# A nanobody against a (2Fe-2S)-binding protein from Chitinophagia

The most distinctive residue of this site is H74, a target histidine on a loop, directly after P72 and L73. The target is a (2Fe-2S)-binding protein from Chitinophagia, and the sequence used here may be only one domain of it. H74 belongs to a C-x-x-H motif of the kind that helps hold the iron-sulfur cluster in Rieske-type proteins.

The target sequence is: MTGIPMQWIKVAENSDALLFNAEQIAVVTVAGQSYCIGRYKEQLFGFAYRCPHAAVPLSDGYIDTHGNVVCPLHFYKFSIVSGRNVSGEGYFLKTWPVECRPDGIYLGLLFTPGPGEDPACG

Around H74, the target offers quite different surfaces. L73 and P72 are nonpolar, Y62 and F75 are aromatic, and D60 and E23 carry negative charge. The binder is a nanobody, and its residues are numbered straight along the chain rather than by an antibody scheme.

The starting binder sequence is: QVQLVEYGGGSVQAGGYLRLSCVASGSLFSRLSMGWYRQAPGKERELVASISTRGYTDYADSVKGRFTISRDNAKNTVYLQMNSLKPEDTAVYYCAALLISPSGEEYWGQGTQVTVSS

Predicted starting complex, target first:
């Protein structure tokens, strides 16, 4: 495996330090980019801040009882586990793993290699 | 639990304008994403315009530049301003809402007729 390393970034001291809204979605910023962390059935899930269809903040939506985040604008549904568009419109939601460690909450990010670097399969 | 009532439908000549309003009952309006749908005879109901709780909007391609959705949280009301109306805009227009919660309850108005004559 080459080209795209997973980097674990501490985003909070603990889950209580995450600013969850009423729909159990928190927003964190890493290197100027926003990400959502959703709480669902005692677990934390990382997903893209903006809906892949209309770019509306997914923090304005909700997580349904089946573990799908629902876009508040057109109600497209995406699995917070796999990113699949479960309502079938053909979009894909980027997701990232979240780890709860003794010293904090970590988001696992995949950074694209800079110019001149080989891709992972390259 | 939420009731939606549409106002402002009617008949107008092509090139005219109408403003629809939809009044929501109860205390949940600030948690509702709102939309306008329309259904012409023999066609499926289609989304016309939507507005999120924070005011993000989107429109069907066929109405972009002619229709504007807005909301007034103090009046529990969503509006659809329809300009430059065409005979193809003839339909029953429905107000719809989605409660932003895990249950995702949907609410629908009974509809209001819009007729555009050439």
């Amino acid at each position: 495996m080459t080209g795209i390393p997973m980097q674990w970034i501490k985003v909070a001291e603990n889950s209580d330090a995450l600013l969850f809204n009423a729909e159990q979605i928190a927003v964190v910023t890493v290197a100027g980019q926003s990400y959502c962390i959703g709480r669902y059935k005692e677990q934390l899930f990382g997903f893209a801040y903006r809906c892949p269809h209309a770019a509306v903040p997914l923090s304005d939506g909700y997580i349904d009882t089946h573990g799908n985040v629902v876009c508040p604008l057109h109600f497209y549904k995406f699995s917070i586990v796999s990113g699949r568009n479960v309502s079938g419109e053909g979009y894909f939601l980027k997701t990232w793993p979240v780890e709860c460690r003794p010293d904090g909450i970590y988001l696992g990010l995949l950074f694209t290699p800079g110019p001149g670097e080989d891709p992972a399969c390259g | 639990q939420v009731q939606l009532v549409e106002y402002g439908g009617g008949s107008v000549q092509a090139g005219g304008y109408l403003r629809l309003s939809c009044v929501a009952s109860g205390s949940l309006f600030s948690r509702l994403s709102m939309g306008w749908y329309r259904q012409a005879p023999g066609k499926e109901r289609e989304l016309v315009a939507s507005i999120s709780t924070r005011g993000y909007t989107d429109y069907a391609d066929s109405v972009k530049g002619r229709f504007t959705i807005s909301r007034d949280n103090a009046k529990n009301t969503v509006y659809l301003q329809m300009n430059s109306l065409k005979p193809e805009d003839t339909a029953v227009y429905y107000c719809a809402a989605l409660l932003i919660s895990p249950s995702g309850e949907e609410y629908w108005g009974q509809g209001t007729q819009v007729t555009v004559s050439s």

In the starting model, CDR1 places R31 in a salt bridge with target E23, and S33 hydrogen-bonds to the backbone of P72. In CDR2, S50 meets L73, R54 pairs with D60, Y56 lies against V56 and P57, and D58 hydrogen-bonds to H74. In CDR3, L98 sits against Y62 and F75, while I100 reaches E23, G61, Y62 and P72. Framework residue L47 also touches H74. Structures and binding outcomes alike are computed here, not measured.

1. The first mutation is S50->L in CDR2. In the starting design, S50 touches target L73 and hydrogen-bonds to its backbone. As a variant of the starting design, S50->L is predicted to be a much stronger binder of the target, so L50 is carried forward. L50 gives up the hydrogen bond but covers both L73 and H74. The likely reason is that a larger, nonpolar side chain suits L73 better than a small polar one.

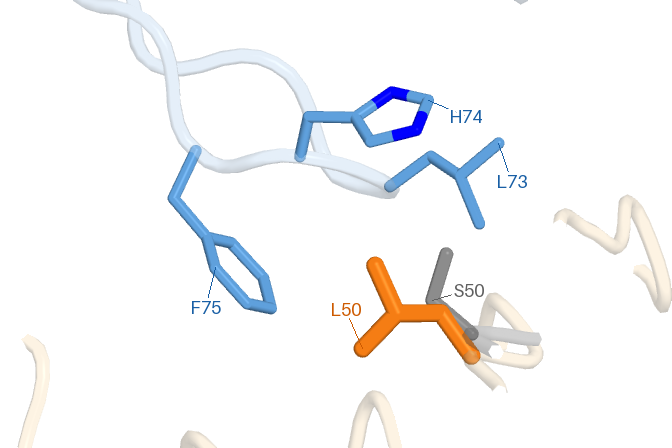
S50->L in CDR2, with the old side chain in gray, the new one in orange and target residues L73, H74 and F75 in blue. The close-ups each come from a single predicted structure, whose polar contacts are dashed; some don't hold up in repeat predictions, and the text doesn't count them.

2. Next door in CDR2, the mutation is I51->L. I51 makes only marginal contact with target L73. With I51->L, this binder is predicted to grip the target worse, by a plain margin, so I51 stays. L51 has the same marginal contact with L73, and the two side chains are equally nonpolar and similar in size. The contacts do not explain the drop.

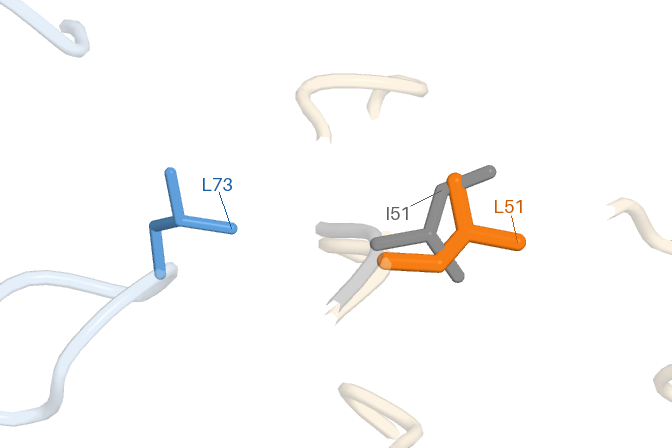
I51->L in CDR2, beside target residue L73.

3. This variant carries two CDR3 mutations, L98->F and G104->F. L98 sits against target Y62 and F75, while G104 only grazes Y62. So here's the deal with the L98->F, G104->F variant: it is predicted to bind the target much worse, and neither mutation is kept. The model no longer settles on a dependable way of docking, so there are no new contacts to read. Two bulky rings may be more than this part of the interface can hold, but the pair does not show which one matters.

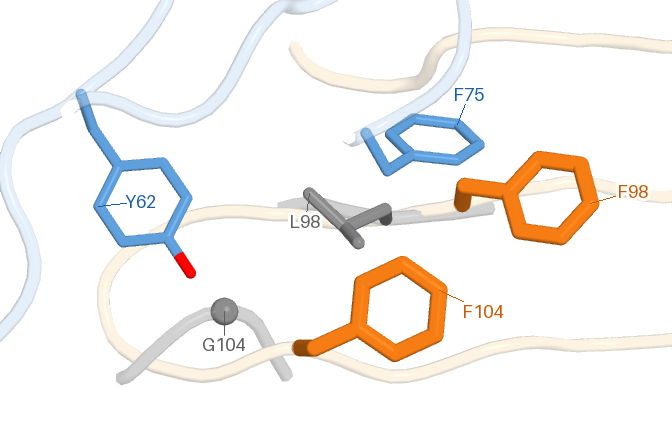
L98->F and G104->F in CDR3, near target residues Y62 and F75.

4. The mutation is D58->L, at the end of CDR2. D58 hydrogen-bonds to target H74 and lies against it. As a variant of the best design so far, D58->L is predicted to be a much weaker binder of the target, and D58 stays. No reliable docked arrangement emerges with L58. Leucine cannot form the side-chain hydrogen bond that D58 makes to H74, which is probably a large part of the loss.

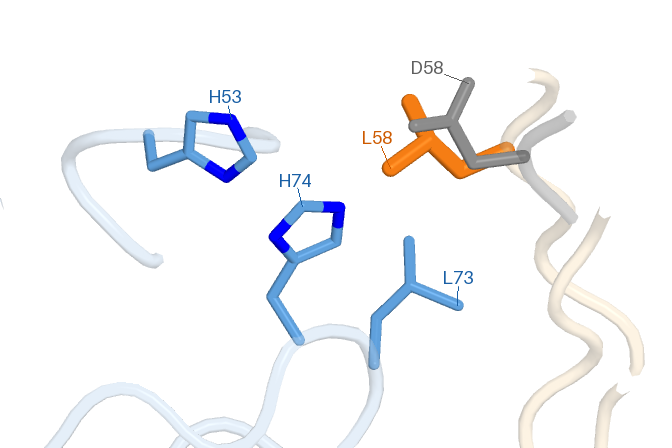
D58->L in CDR2, with target residues H53, L73 and H74.

5. Three mutations arrive together: S52->A and R54->M in CDR2, and L99->Q in CDR3. S52 touches target P72, R54 forms a salt bridge with D60, and L99 makes slight contact with Y62. With S52->A, R54->M and L99->Q, this binder is predicted to grip the target much worse, and all three are dropped. The predicted complex is too uncertain to supply new contacts. Methionine has no charge to pair with D60, which may contribute, but the three effects cannot be separated.

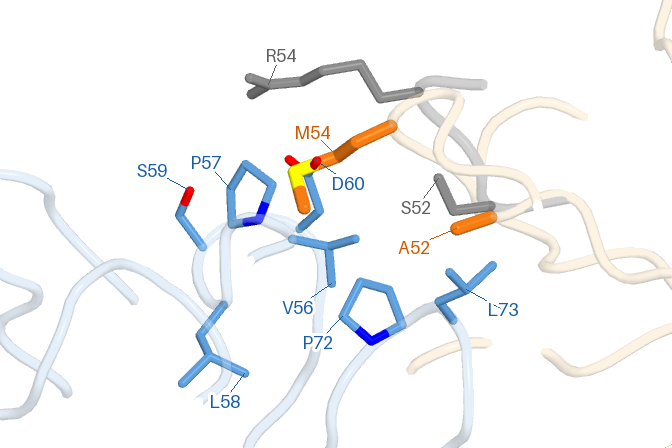
R54->M and S52->A in CDR2, laid onto the earlier design's pose, near target residues P72 and D60.

6. Two CDR2 mutations come next, L50->P and R54->K. L50 covers target L73 and H74, and R54 holds its salt bridge with D60. So here's the deal with the L50->P, R54->K variant: it is predicted to bind the target better, a plain gain, and both mutations are carried forward. P50 still touches L73 but no longer H74, K54 keeps the salt bridge, and Y56 now reaches L73 as well. Both changes preserve the basic character of the site, nonpolar at 50 and positive at 54. Which of them brings the gain is not resolved.

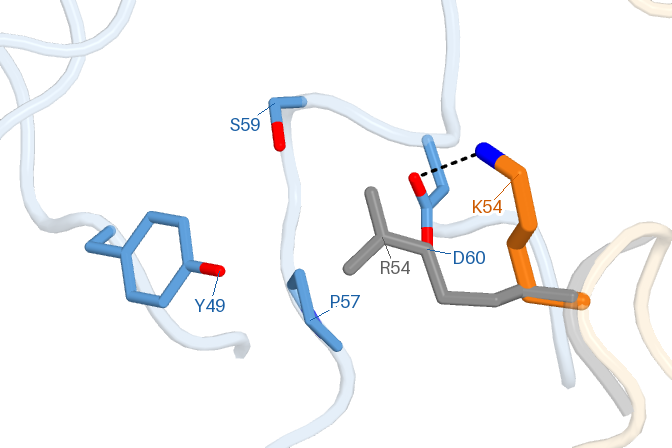
R54->K in CDR2, facing target residue D60.

7. The mutation is I100->R in CDR3. I100 lies against target E23, G61, Y62 and P72. As a variant of the best design so far, I100->R is predicted to be a much weaker binder of the target, so I100 stays. On paper R100 looks well connected, with a salt bridge to E23 and hydrogen bonds to the backbone of S59, D60 and G61. It does lose P72, though. A long charged side chain is probably a poor replacement for a compact nonpolar one here, and the new polar contacts do not appear to make up for it.

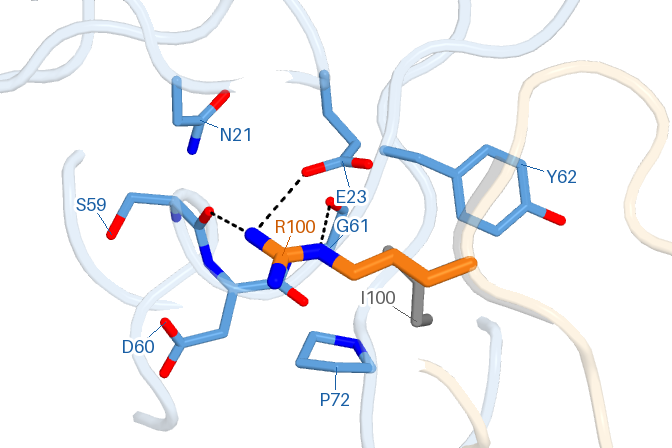
I100->R in CDR3, among target residues E23, D60, G61, Y62 and P72.

8. This variant combines I51->P in CDR2 with L99->Y and P102->H in CDR3. All three original residues have only light contact with the target: I51 with L73, L99 with Y62, and P102 with the stretch from Y62 to T65 and with E23. With I51->P, L99->Y and P102->H, this binder is predicted to grip the target much worse, and none of the three is kept. The model gives no trustworthy pose. Proline restricts the backbone, so I51->P is one possible culprit, but nothing here isolates it.

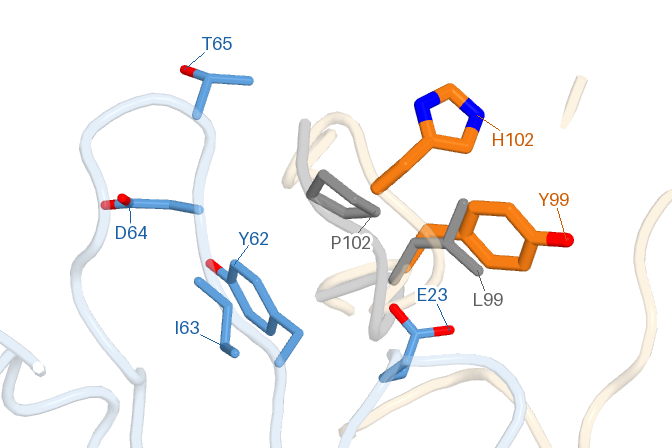
P102->H and L99->Y in CDR3, laid onto the earlier design's pose, near target residues E23, Y62 and D64.

9. The mutations are S52->A in CDR2 with L98->Y and I100->L in CDR3. S52 touches target P72, L98 sits between Y62 and F75, and I100 spans E23, G61, Y62 and P72. So here's the deal with the S52->A, L98->Y, I100->L variant: it is predicted to bind the target much worse, and the best design so far is unchanged. A52 still meets P72, but Y98 keeps only F75, and L100 keeps only Y62 and P72. The thinner CDR3 contact may explain the loss, though the three mutations cannot be judged separately.

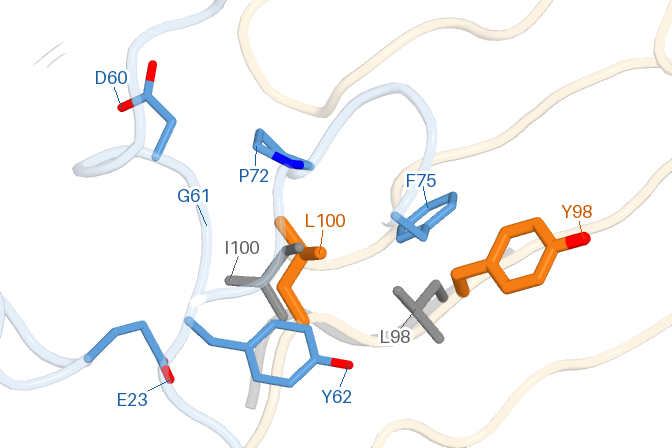
I100->L and L98->Y in CDR3, with target residues G61, Y62, P72 and F75.

10. Three mutations come together, one in each CDR: R31->S, Y56->I and L98->H. R31 forms the salt bridge with target E23, Y56 lies against V56, P57 and L73, and L98 sits against Y62 and F75. As a variant of the best design so far, R31->S, Y56->I and L98->H together are predicted to make a stronger binder of the target, by a plain margin. All three are carried forward. S31 has no lasting contact, I56 keeps only V56, and H98 retains both aromatic neighbors while adding a hydrogen bond to Y62. That bond is a plausible source of the gain, though this variant alone cannot prove it.

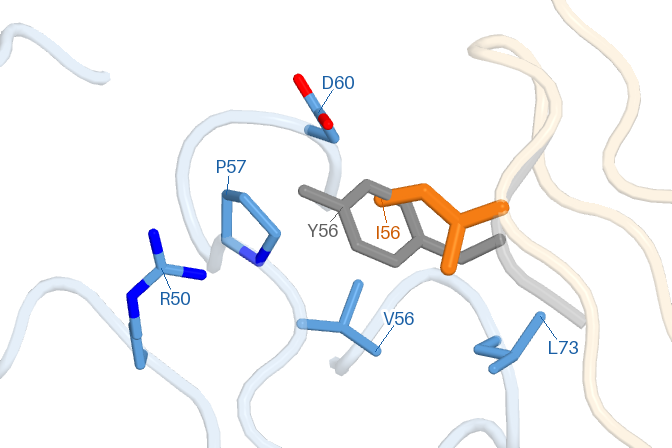
Y56->I in CDR2, near target residues V56, P57 and L73.

11. The mutation is P50->F in CDR2. P50 rests against target L73. With P50->F, this binder is predicted to grip the target much worse, and P50 stays. No dependable pose is predicted. Phenylalanine is nonpolar like proline but considerably larger, so size is the likelier problem.

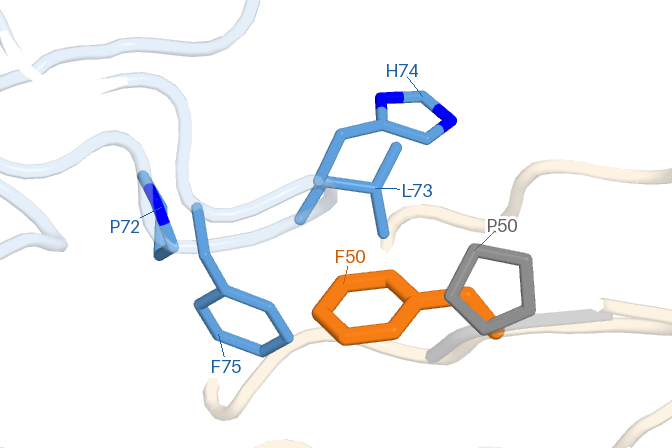
P50->F in CDR2, laid onto the earlier design's pose, near target residues P72, L73 and H74.

12. The mutation is H98->L in CDR3, which restores the starting residue at this one position. H98 hydrogen-bonds to target Y62 and lies against Y62 and F75. So here's the deal with the H98->L variant: it is predicted to bind the target much worse, and H98 stays. The model does not settle on a pose. Leucine is nonpolar and cannot hydrogen-bond to Y62 through its side chain, which probably counts against it. This single change shows that histidine matters in the current design.

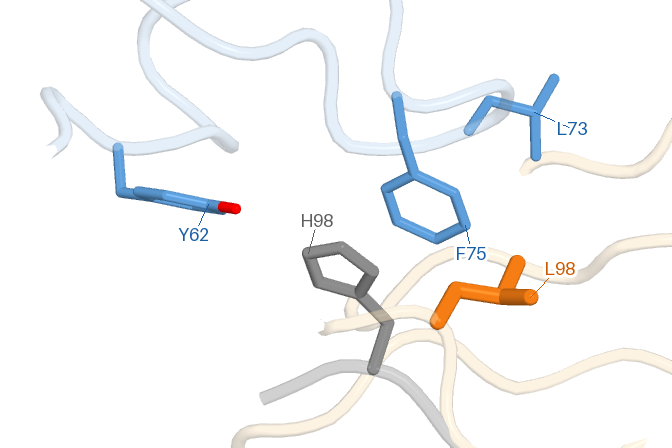
H98->L in CDR3, laid onto the earlier design's pose, near target residues Y62 and F75.

13. Here P50->S in CDR2 joins H98->L and I100->R in CDR3. P50 touches target L73, H98 holds Y62 and F75, and I100 lies against G61, Y62 and P72. As a variant of the best design so far, P50->S, H98->L and I100->R together are predicted to make a much weaker binder of the target, and none is kept. The docking is too uncertain to read contacts from. H98->L and I100->R are each predicted to be harmful alone, so their pairing offers little hope of rescue.

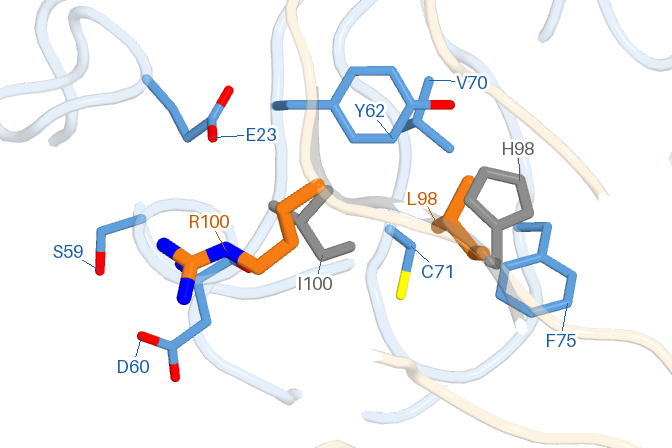
I100->R and H98->L in CDR3, near target residues E23, D60, Y62 and F75.

14. P50->S is now tried alone. P50 rests against target L73. With P50->S, this binder is predicted to grip the target much worse, and P50 stays. The contacts hardly suggest it: S50 still meets L73, K54 closes in on D60, I56 gains P57, and D58 gains L73. A small polar side chain may simply suit nonpolar L73 less well than proline, but the contacts leave the size of the drop unexplained.

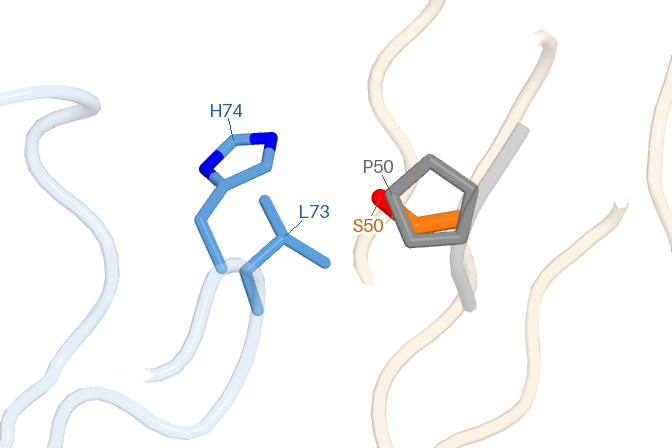
P50->S in CDR2, near target residues L73 and H74.

15. Three earlier choices are reversed at once: K54->R and I56->Y in CDR2, and H98->L in CDR3. K54 forms the salt bridge with target D60, I56 touches V56, and H98 holds Y62 and F75. So here's the deal with the K54->R, I56->Y, H98->L variant: it is predicted to bind the target much worse, and all three are dropped. R54 keeps the salt bridge, Y56 regains P57, and L98 still touches both aromatic residues. What disappears is the hydrogen bond to Y62, a likely contributor given that H98->L is also predicted to fail by itself.

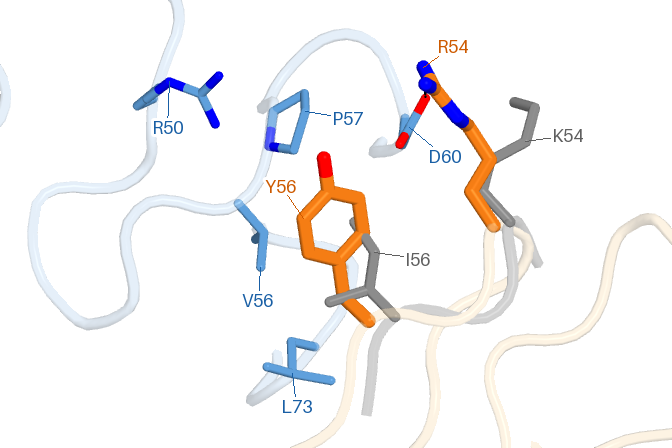
I56->Y and K54->R in CDR2, near target residues V56, P57 and D60.

16. The mutation is H98->E in CDR3. H98 hydrogen-bonds to target Y62 and lies against Y62 and F75. As a variant of the best design so far, H98->E is predicted to be a much weaker binder of the target, and H98 stays. E98 keeps the hydrogen bond to Y62 and the contact with F75, but no longer lies against Y62. The hydrogen bond alone is evidently not enough in the model. A negatively charged, non-aromatic side chain is probably a poor companion for two aromatic residues.

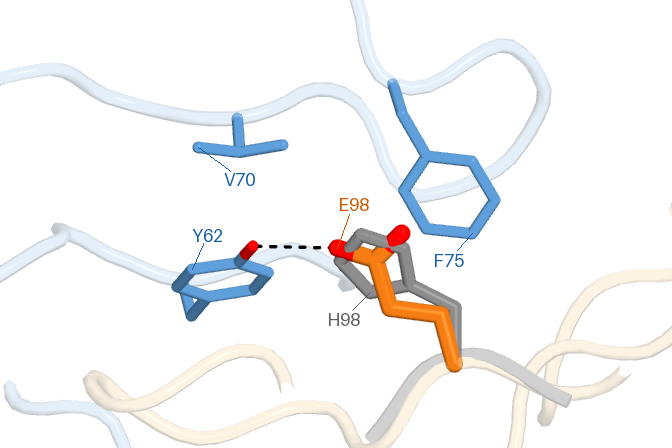
H98->E in CDR3, near target residues Y62 and F75.

17. This variant spans all three CDRs with S33->M, P50->D and H98->V. S33 hydrogen-bonds to the backbone of target P72 and touches F75, P50 rests against L73, and H98 holds Y62 and F75. With S33->M, P50->D and H98->V, this binder is predicted to grip the target much worse, and none is kept. No steady pose appears. Methionine and valine both lack the hydrogen-bonding side chains they replace, and aspartate puts charge beside nonpolar L73. Any of these could hurt, and their shares are unknown.

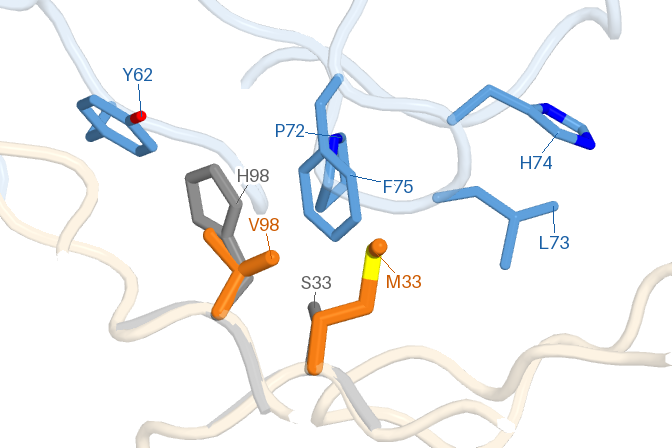
S33->M in CDR1 and H98->V in CDR3, laid onto the earlier design's pose, near target residues Y62, P72 and F75.

18. The mutations are S33->D in CDR1 with I51->V and I56->F in CDR2. S33 hydrogen-bonds to the backbone of target P72 and touches F75, I51 grazes L73, and I56 lies against V56. So here's the deal with the S33->D, I51->V, I56->F variant: it is predicted to bind the target much worse, and the best design so far stands. F56 gains P57 and L73, V51 changes nothing visible, and D33 touches P72 and F75 without the hydrogen bond. Elsewhere, H98 loses Y62 and I100 loses G61. The weakened CDR3 contact probably matters more than the extra reach of F56, but no single mutation can be blamed.

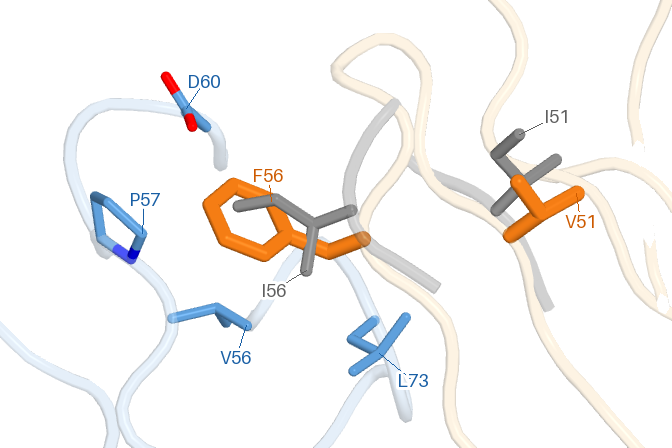
I56->F and I51->V in CDR2, near target residues V56, P57 and L73.

The overall best is therefore the design reached with R31->S, Y56->I and L98->H, on top of P50 and K54. It is predicted to bind far better than the starting design, and its modelled interface is confident. Its sequence is: QVQLVEYGGGSVQAGGYLRLSCVASGSLFSSLSMGWYRQAPGKERELVAPISTKGITDYADSVKGRFTISRDNAKNTVYLQMNSLKPEDTAVYYCAAHLISPSGEEYWGQGTQVTVSS

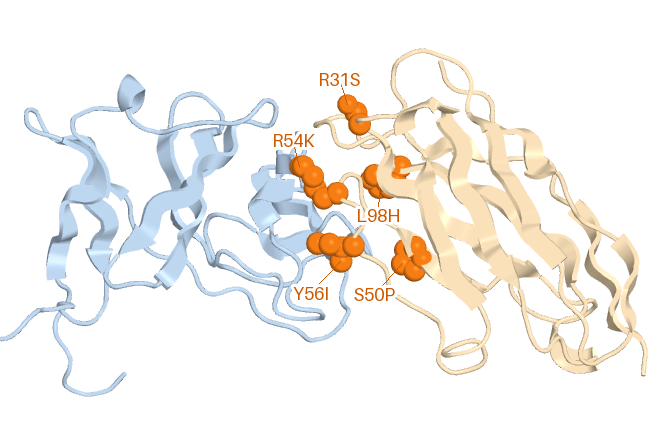
The whole final complex, with the target in pale blue, the binder in pale orange and the side chains that differ from the start as orange spheres.

What this target wants from a binder, as far as the predictions go, is a close nonpolar and aromatic fit, with a few well-placed polar contacts. Position 98 is the clearest case. Facing Y62 and F75, the predictions favor histidine, which combines a ring with a hydrogen bond. Leucine and glutamate both fail there as single changes to the final design, and the larger aromatics fare badly in combinations.

Position 100 needs a compact nonpolar side chain against G61, Y62 and P72. Isoleucine serves, arginine is to be avoided despite its salt bridge to E23, and leucine is unproven because it was tried only in company. Position 50, against L73, favors a nonpolar residue of modest size. Leucine improves on serine in the starting design, and proline is favored over both serine and phenylalanine in the final one. Whether proline beats leucine is less certain, because it arrived with R54->K.

Position 58 should keep its aspartate for H74, since leucine there is predicted to be costly. Position 33 is best left as serine, with its hydrogen bond to the backbone of P72, though its replacements were tried only in groups. Position 54 should stay positive to pair with D60. Lysine and arginine both make that salt bridge, and the choice between them is open. Isoleucine at 51 is also worth keeping, even though its contact with L73 is slight and the reason is unclear.

Positions 31 and 56 carry softer lessons. The final design does without the salt bridge to E23, and its I56 touches less of the target than tyrosine or phenylalanine would, but neither change was tested alone. The broader caution is that added contacts are no guarantee: R100, S50 and F56 all gain some in the model, and every variant carrying them is predicted to lose ground.